# A nanobody against a Rhodobacterales ATP-binding protein

Our target, an ATP-binding protein from Rhodobacterales: MSKGCYSIHLTQPEDFLSVRGALAGIRDDFLHQGHSAEQFLKIEMVLAEALNNIAEHGGPGVHNSPITIKWQYEQGLFSATLKDNGRPFPTAVIPDRGSPRPDVDDKDLPEGGFGWHIISQLCDSVRYQRSAGQNKLAIGLRA

Our starting nanobody: QVQLQESGGGLVQAGGSLRLSCAASGNTDSIFWIGWYRQAPGKEREFVAAIGRLGITLYADSVKGRFTISRDNAKNTVYLQMNSLKPEDTAVYYCASSTGRYWGQGTQVTVSS

Computed backbone of the complex, before any changes:
Amino acid sequence: MSKGCYSIHLTQPEDFLSVRGALAGIRDDFLHQGHSAEQFLKIEMVLAEALNNIAEHGGPGVHNSPITIKWQYEQGLFSATLKDNGRPFPTAVIPDRGSPRPDVDDKDLPEGGFGWHIISQLCDSVRYQRSAGQNKLAIGLRA
Amino acid sequence: QVQLQESGGGLVQAGGSLRLSCAASGNTDSIFWIGWYRQAPGKEREFVAAIGRLGITLYADSVKGRFTISRDNAKNTVYLQMNSLKPEDTAVYYCASSTGRYWGQGTQVTVSS
């Protein structure tokens, strides 16, 4: 089993450089633990979309404490938990439990884009919990 | 700053084909996903297809098997090949980043019955 933990402190609104830096760090750690760049392709695209949506749409709270990522990889299964103190995710597009393919046919799509749709399409599992001012997003995908 | 510019829209009969292009310029390293969205007058915008920087593709169920998204990295251009067009595909098609930060101006696609 491979695993890691990474913290991202956003320094400005829409801080794409910090997101790119975190992805590069996670990628390097993944490769150093004996995995290939090809295995990381889908992982990177999912993590990038999740992190960019948190950074762009999480509101003022996303800058007050770090975004944390704990990930693990074993036998082709990648899983990660992302935590942030931004505003709540729109629950209509991210299933609360168990569904790998959430039905997104409601008018209440996320503001700014369809990034949560991309995450729901690429992940085999997506779970979301909001408590005590914190978002917890758990994802799983085959890579 | 990134600029997205669509081209290739037009009028076509049902069953026909069109190919849309989205040329990206500027600091494109900040964009991980580029996609096509469409919006008919008075309706919500609808995801159509997306392609990631590393070549992974996604399609809405309504277009799967009929539309193909692709990219030419040398030209920084994303393409949407639309086959077997239906009147329901009539919309303004927008090229956009998946987070909604960058949008093109849109290109009209009209499918006549």

The site is mostly helical. It offers hydrophobic side chains such as Met45, Phe114 and Ile118, polar ones such as Arg20, Glu49, Asn52 and Glu56, and a loop around Pro110. Numbering runs sequentially along each chain, with no antibody scheme.

Every structure and binding effect here is computed, and however plausible, none is measured. We compare each variant with its parent, the best design up to that point.

## Thr99 to Asn

We begin in CDR3, where Thr99 to Asn is expected to hurt. Threonine rests against target Asn52 and Glu56, with hydrogen bonds to Glu56 and His57. Asparagine only grazes target Phe16, and the pose shifts, suggesting that threonine's compact, branched shape helps seat the loop.

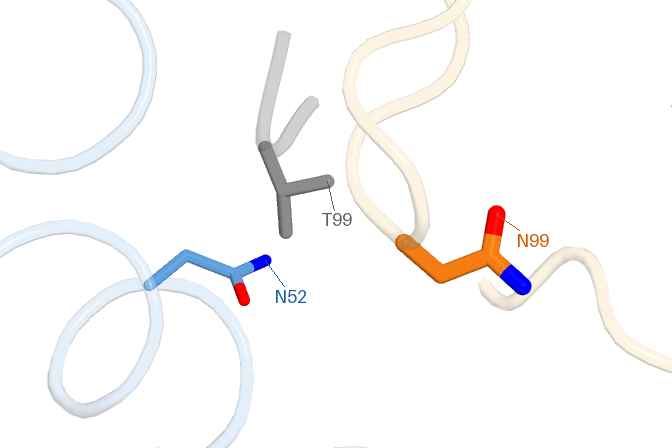
Thr99 to Asn near target Asn52, with the old binder laid onto the new pose; the old side chain is gray, the new orange and the target blue. The close-ups each come from a single predicted structure, whose polar contacts are dashed; some don't hold up in repeat predictions, and the text doesn't count them.

## Ile56 to Val and Arg101 to Phe

Together, Ile56 to Val in CDR2 and Arg101 to Phe in CDR3 are predicted to be harmful. In the parent, isoleucine lies against target Lys42 and Met45, and arginine forms a salt bridge with target Glu14. Phenylalanine cannot make that bridge, but with no reliable pose for the variant, we cannot assign blame.

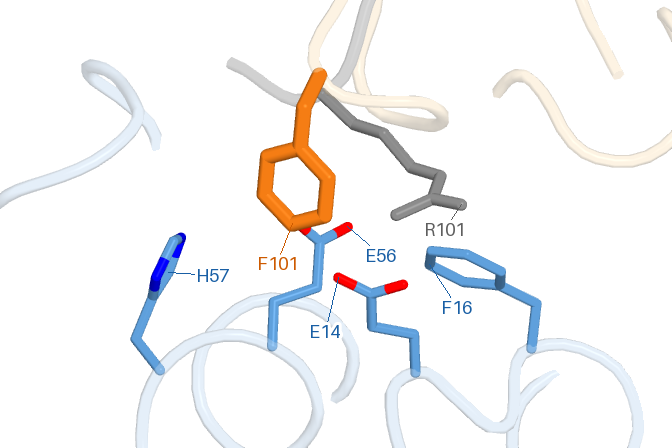
Arg101 to Phe, laid onto the parent's pose, near target Glu14, Phe16, Glu56 and His57.

## Phe32 to Asp and Leu54 to Ile

Phe32 to Asp in CDR1, with Leu54 to Ile in CDR2, is predicted to be harmless, and the parent stays. Position 32 trades packing on target Arg20, Leu23, Met45 and Ala48 for a hydrogen bond to target Asn52. Isoleucine keeps leucine's contacts with target Leu41 and Met45. Polar gains may offset the losses.

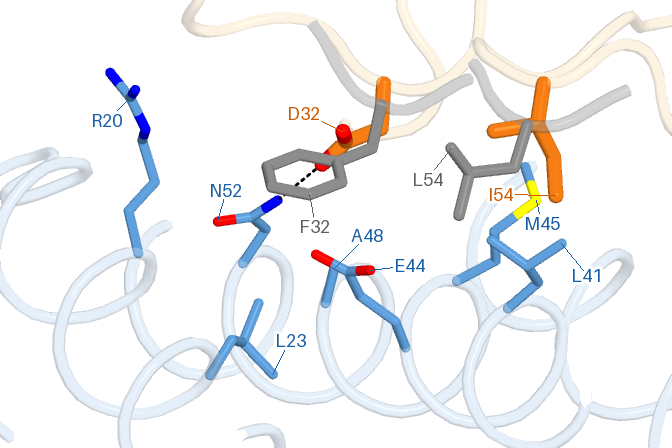
Phe32 to Asp and Leu54 to Ile, with target Arg20, Leu23, Leu41, Met45, Ala48 and Asn52.

## Leu54 to Asp

We expect no real change from Leu54 to Asp, so we keep leucine. Both side chains touch target Leu41 and Met45. If a charge is tolerated here, this CDR2 position is probably partly exposed to water.

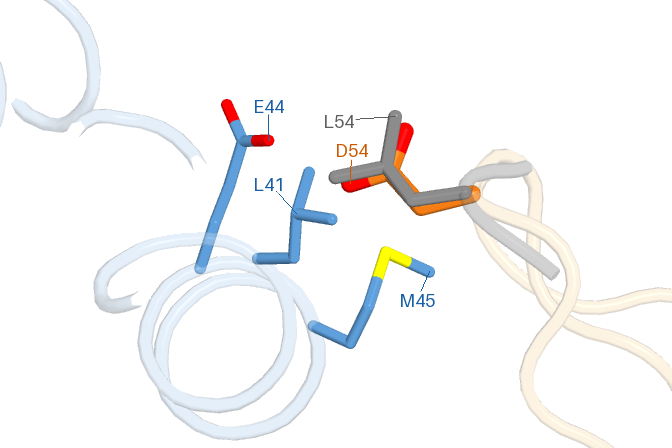
Leu54 to Asp beside target Leu41, Glu44 and Met45.

## Phe32 to Leu

Back in CDR1, Phe32 to Leu is expected to hurt. Of the ring's partners, only target Ala48 remains, and the binder's Trp33 loses its hydrogen bond to the backbone of target Met45. Leucine seems to give up packing without offering aspartate's polar compensation.

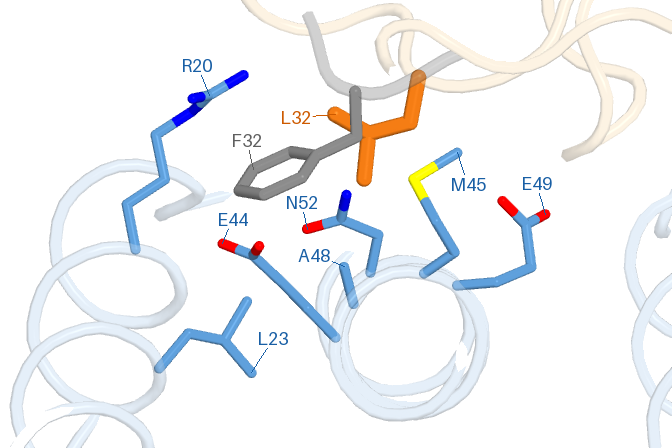
Phe32 to Leu among target residues including Arg20, Leu23, Met45 and Ala48.

## Trp33 to Ser

Next door, Trp33 to Ser is expected to help greatly, and this variant becomes the parent. Tryptophan lies across target Met45, Glu49, Ile118 and Leu122 and bonds to the Met45 backbone. Serine instead hydrogen-bonds to Glu49 through both side chain and backbone.

CDR1 also rearranges: Asp29 forms a salt bridge with target Arg20, Ile31 settles against target Val19 and Arg20, and Phe32 moves to target Phe16. My reading is that a small hydroxyl group satisfies the Glu49 carboxylate while leaving the loop room to settle.

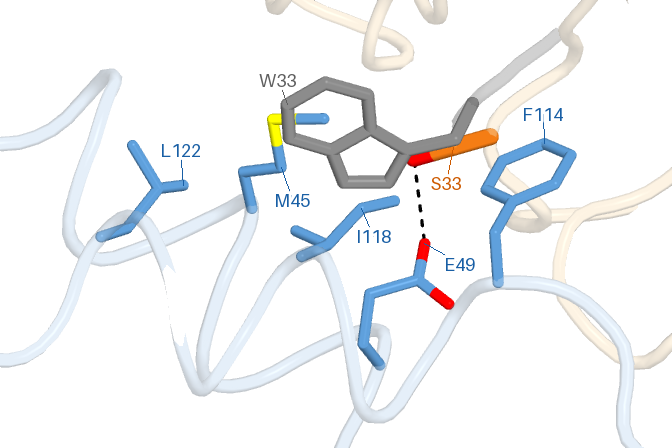
Trp33 to Ser with target Met45, Glu49, Phe114, Ile118 and Leu122.

## Ser98 to Val

In CDR3, Ser98 to Val is predicted to be very harmful. This serine also hydrogen-bonds to target Glu49, while its backbone bonds with target Phe114 and Gly115. Valine merely presses against Glu49, keeps only the Gly115 bond, and shifts the pose. Covering a carboxylate with a group that cannot bond to it is probably costly.

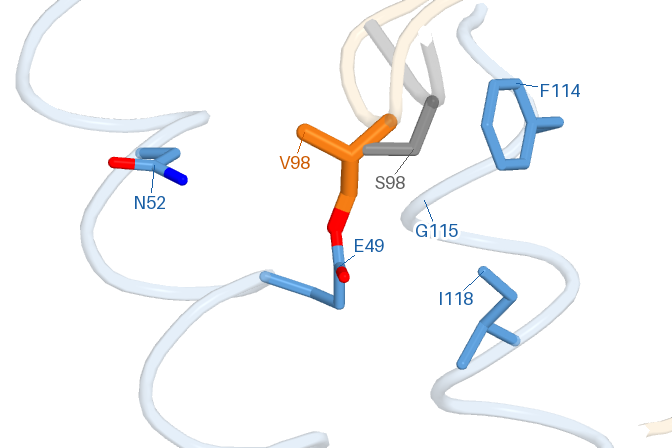
Ser98 to Val near target Glu49, Asn52, Phe114, Gly115 and Ile118.

## Ser33 to Lys

Ser33 to Lys is expected to hurt badly. We might imagine lysine replacing serine's hydrogen bonds with a salt bridge to target Glu49, yet no trustworthy pose emerges. The long side chain may simply not fit beneath CDR1.

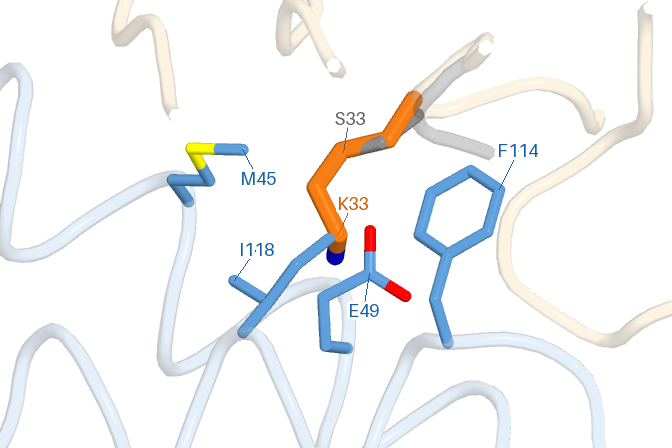
Ser33 to Lys, laid onto the parent's pose, with target Met45, Glu49, Phe114 and Ile118.

## Phe32 to Tyr and Ser98 to Val

Pairing Phe32 to Tyr with Ser98 to Val is predicted to be very harmful. The CDR1 ring leaves target Phe16 for Arg20, Leu23 and Ala48, adding a hydrogen bond to target Glu44. Valine again forfeits the bond to target Glu49. Since valine alone is so damaging, we can say only that tyrosine does not rescue it.

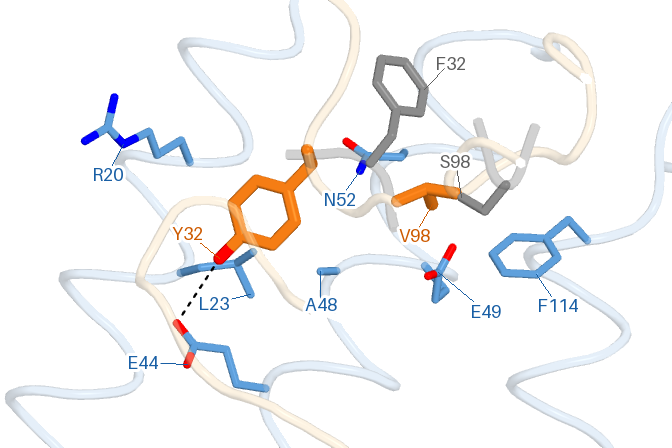
Phe32 to Tyr and Ser98 to Val, with target Arg20, Leu23, Glu44, Ala48, Glu49 and Phe114.

## Ser33 to Tyr and Arg101 to His

Ser33 to Tyr with Arg101 to His is expected to hurt severely. Tyrosine touches target Met45 and still bonds to target Glu49, but serine's backbone bond is gone and the pose shifts. Histidine exchanges salt bridges with target Glu14 and Glu56 for a hydrogen bond to Glu56. Either bulk in CDR1 or lost charge in CDR3 could be responsible.

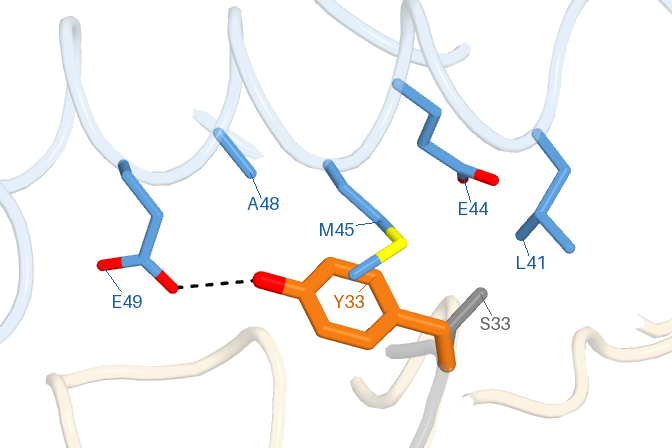
Ser33 to Tyr, with the old binder laid onto the new pose, near target Leu41, Glu44, Met45, Ala48 and Glu49.

## Ser98 to Leu

For Ser98 to Leu, the prediction is strongly harmful. Leucine leans on target Glu49 and Asn52 but, like valine, loses serine's hydrogen bonds to Glu49 and the target Phe114 backbone. This CDR3 position appears to need something small and polar.

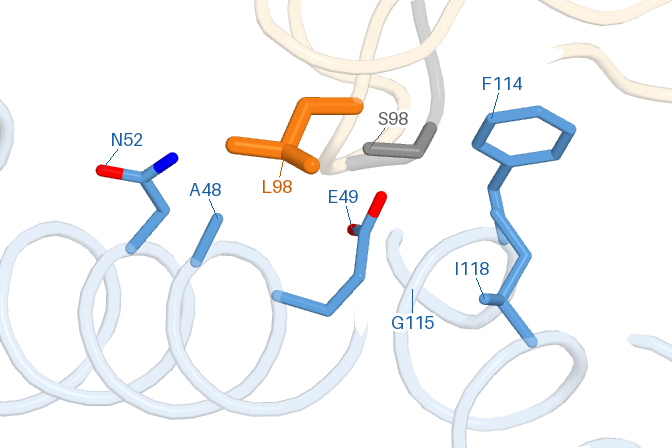
Ser98 to Leu among target residues including Glu49, Asn52, Phe114 and Gly115.

## Phe32 to Trp

Phe32 to Trp is expected to hurt. The larger ring moves from target Phe16 to Arg20, Leu23 and Ala48, while the binder's Ile31 loses its hold on target Val19, Arg20 and Asn52. The two CDR1 neighbors may be competing for one surface.

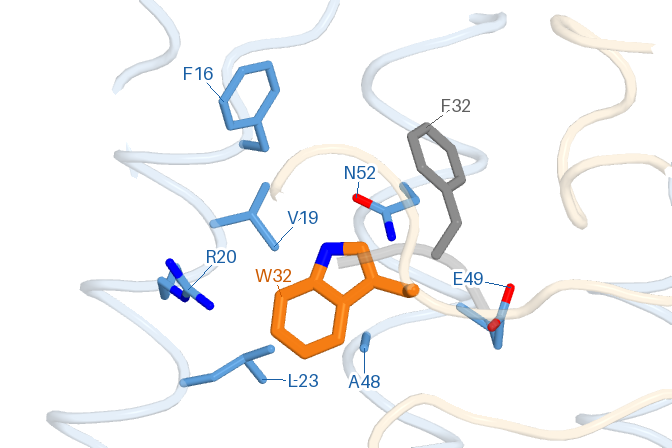
Phe32 to Trp with target Phe16, Val19, Arg20, Leu23, Ala48 and Asn52.

## Arg53 to Ile and Leu58 to Ile

In CDR2, Arg53 to Ile with Leu58 to Ile is predicted to be very harmful. Position 53 sheds a positive charge near target Arg20, which it now only brushes. Position 58 keeps target Ile118 but loses Gln121 and Leu122, and Asp29's salt bridge to the target breaks. Isoleucine's earlier branching may shorten the reach of position 58, though we cannot separate the replacements.

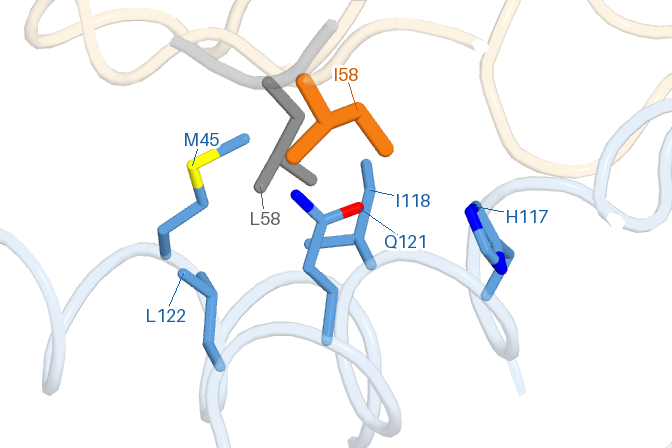
Leu58 to Ile beside target Met45, His117, Ile118, Gln121 and Leu122.

## Arg53 to Lys

Arg53 to Lys is expected to hurt too. Both residues put a positive charge near target Arg20, so the local contacts do not explain the result. Over in CDR1, Phe32 takes Ile31's place against target Val19 and Arg20.

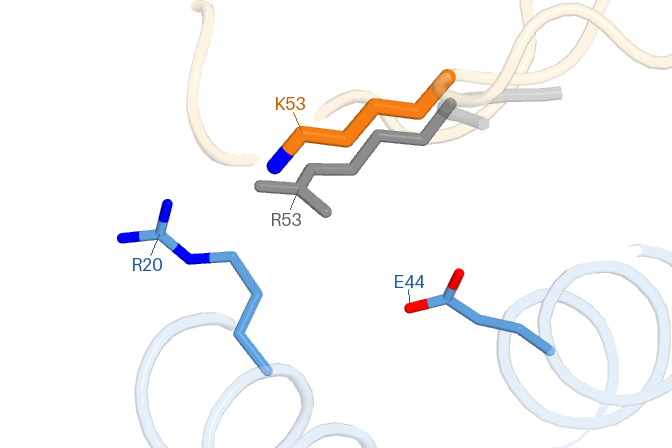
Arg53 to Lys near target Arg20 and Glu44.

## Phe32 to Asp and Ile56 to Asn

Phe32 to Asp with Ile56 to Asn is predicted to be helpful, and we carry both forward. Aspartate leaves target Phe16, touches Ala48 and hydrogen-bonds to Asn52, despite the nearby negative charge of target Glu44. In CDR2, asparagine keeps target Leu41 and Met45 and exchanges Leu122 for Lys42.

Polar groups may suit these partly charged surroundings, but neither replacement can claim the credit alone. Notice that Ile31 loses its packing here as well, so that loss need not be decisive.

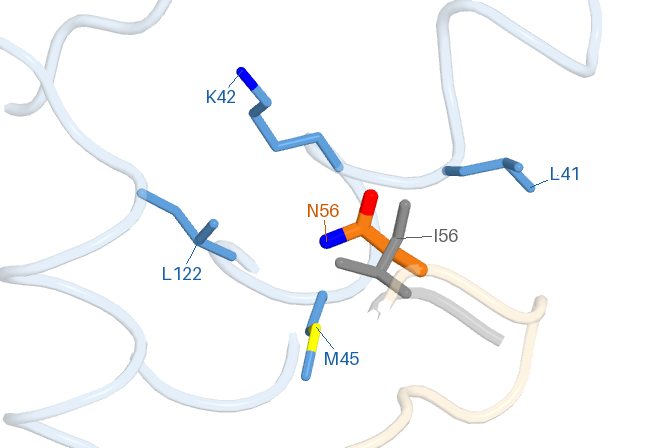
Ile56 to Asn with target Leu41, Lys42, Met45 and Leu122.

## Ala96 to Val

At the base of CDR3, Ala96 to Val is expected to help, and we keep it. Alanine scarcely reaches target Phe114, whereas valine packs against the ring, plausibly filling a hydrophobic gap. The binder's Ala50 also gains contact with target Ile118, although Asp29 loses its salt bridge.

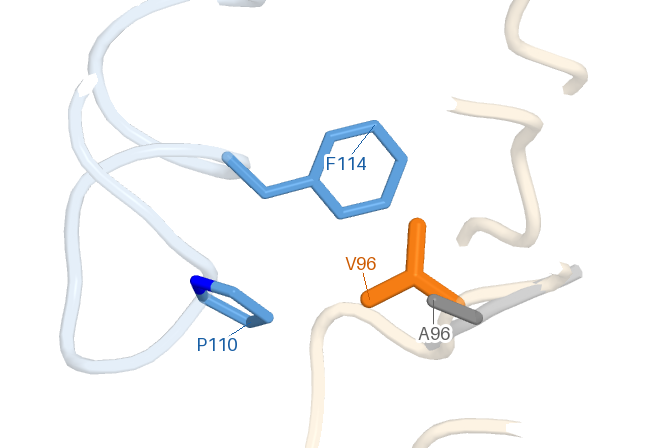
Ala96 to Val near target Pro110 and Phe114.

## What this target wants

Our best design overall carries Asp32, Ser33, Asn56 and Val96: QVQLQESGGGLVQAGGSLRLSCAASGNTDSIDSIGWYRQAPGKEREFVAAIGRLGNTLYADSVKGRFTISRDNAKNTVYLQMNSLKPEDTAVYYCVSSTGRYWGQGTQVTVSS

It is predicted to bind far better than the starting nanobody, and its interface is modelled with confidence.

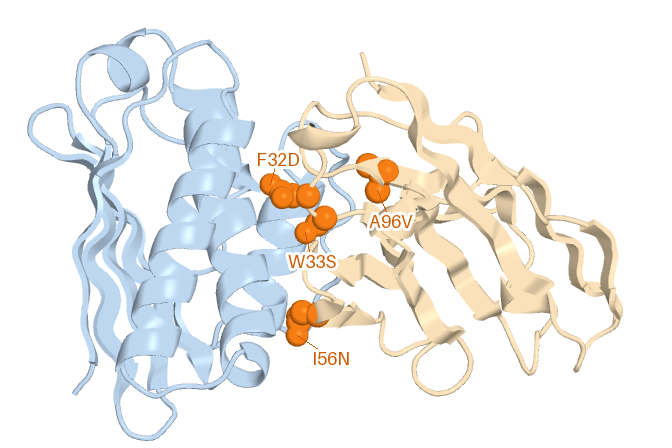
The final complex, target pale blue and binder pale orange, with side chains that differ from the start as orange spheres.

The predictions favor small hydrogen-bonding side chains facing target Glu49, here Ser33 and Ser98. Around target Phe114 they favor hydrophobic packing, supplied by Val96, Ala50 and the framework's Tyr37 and Phe47. They support keeping Thr99 beside target Asn52 and Arg53 in CDR2 and, less certainly, Leu58 against target Ile118 and Gln121 and Arg101 in CDR3. Asp32 and Asn56 are favored as a pair, while position 54 looks tolerant.

They argue against long or bulky residues at 33, hydrophobic ones at 98, and leucine or tryptophan at 32. So, in these models, give the target's Glu49 compact polar partners, and put the extra hydrophobic bulk against its Phe114.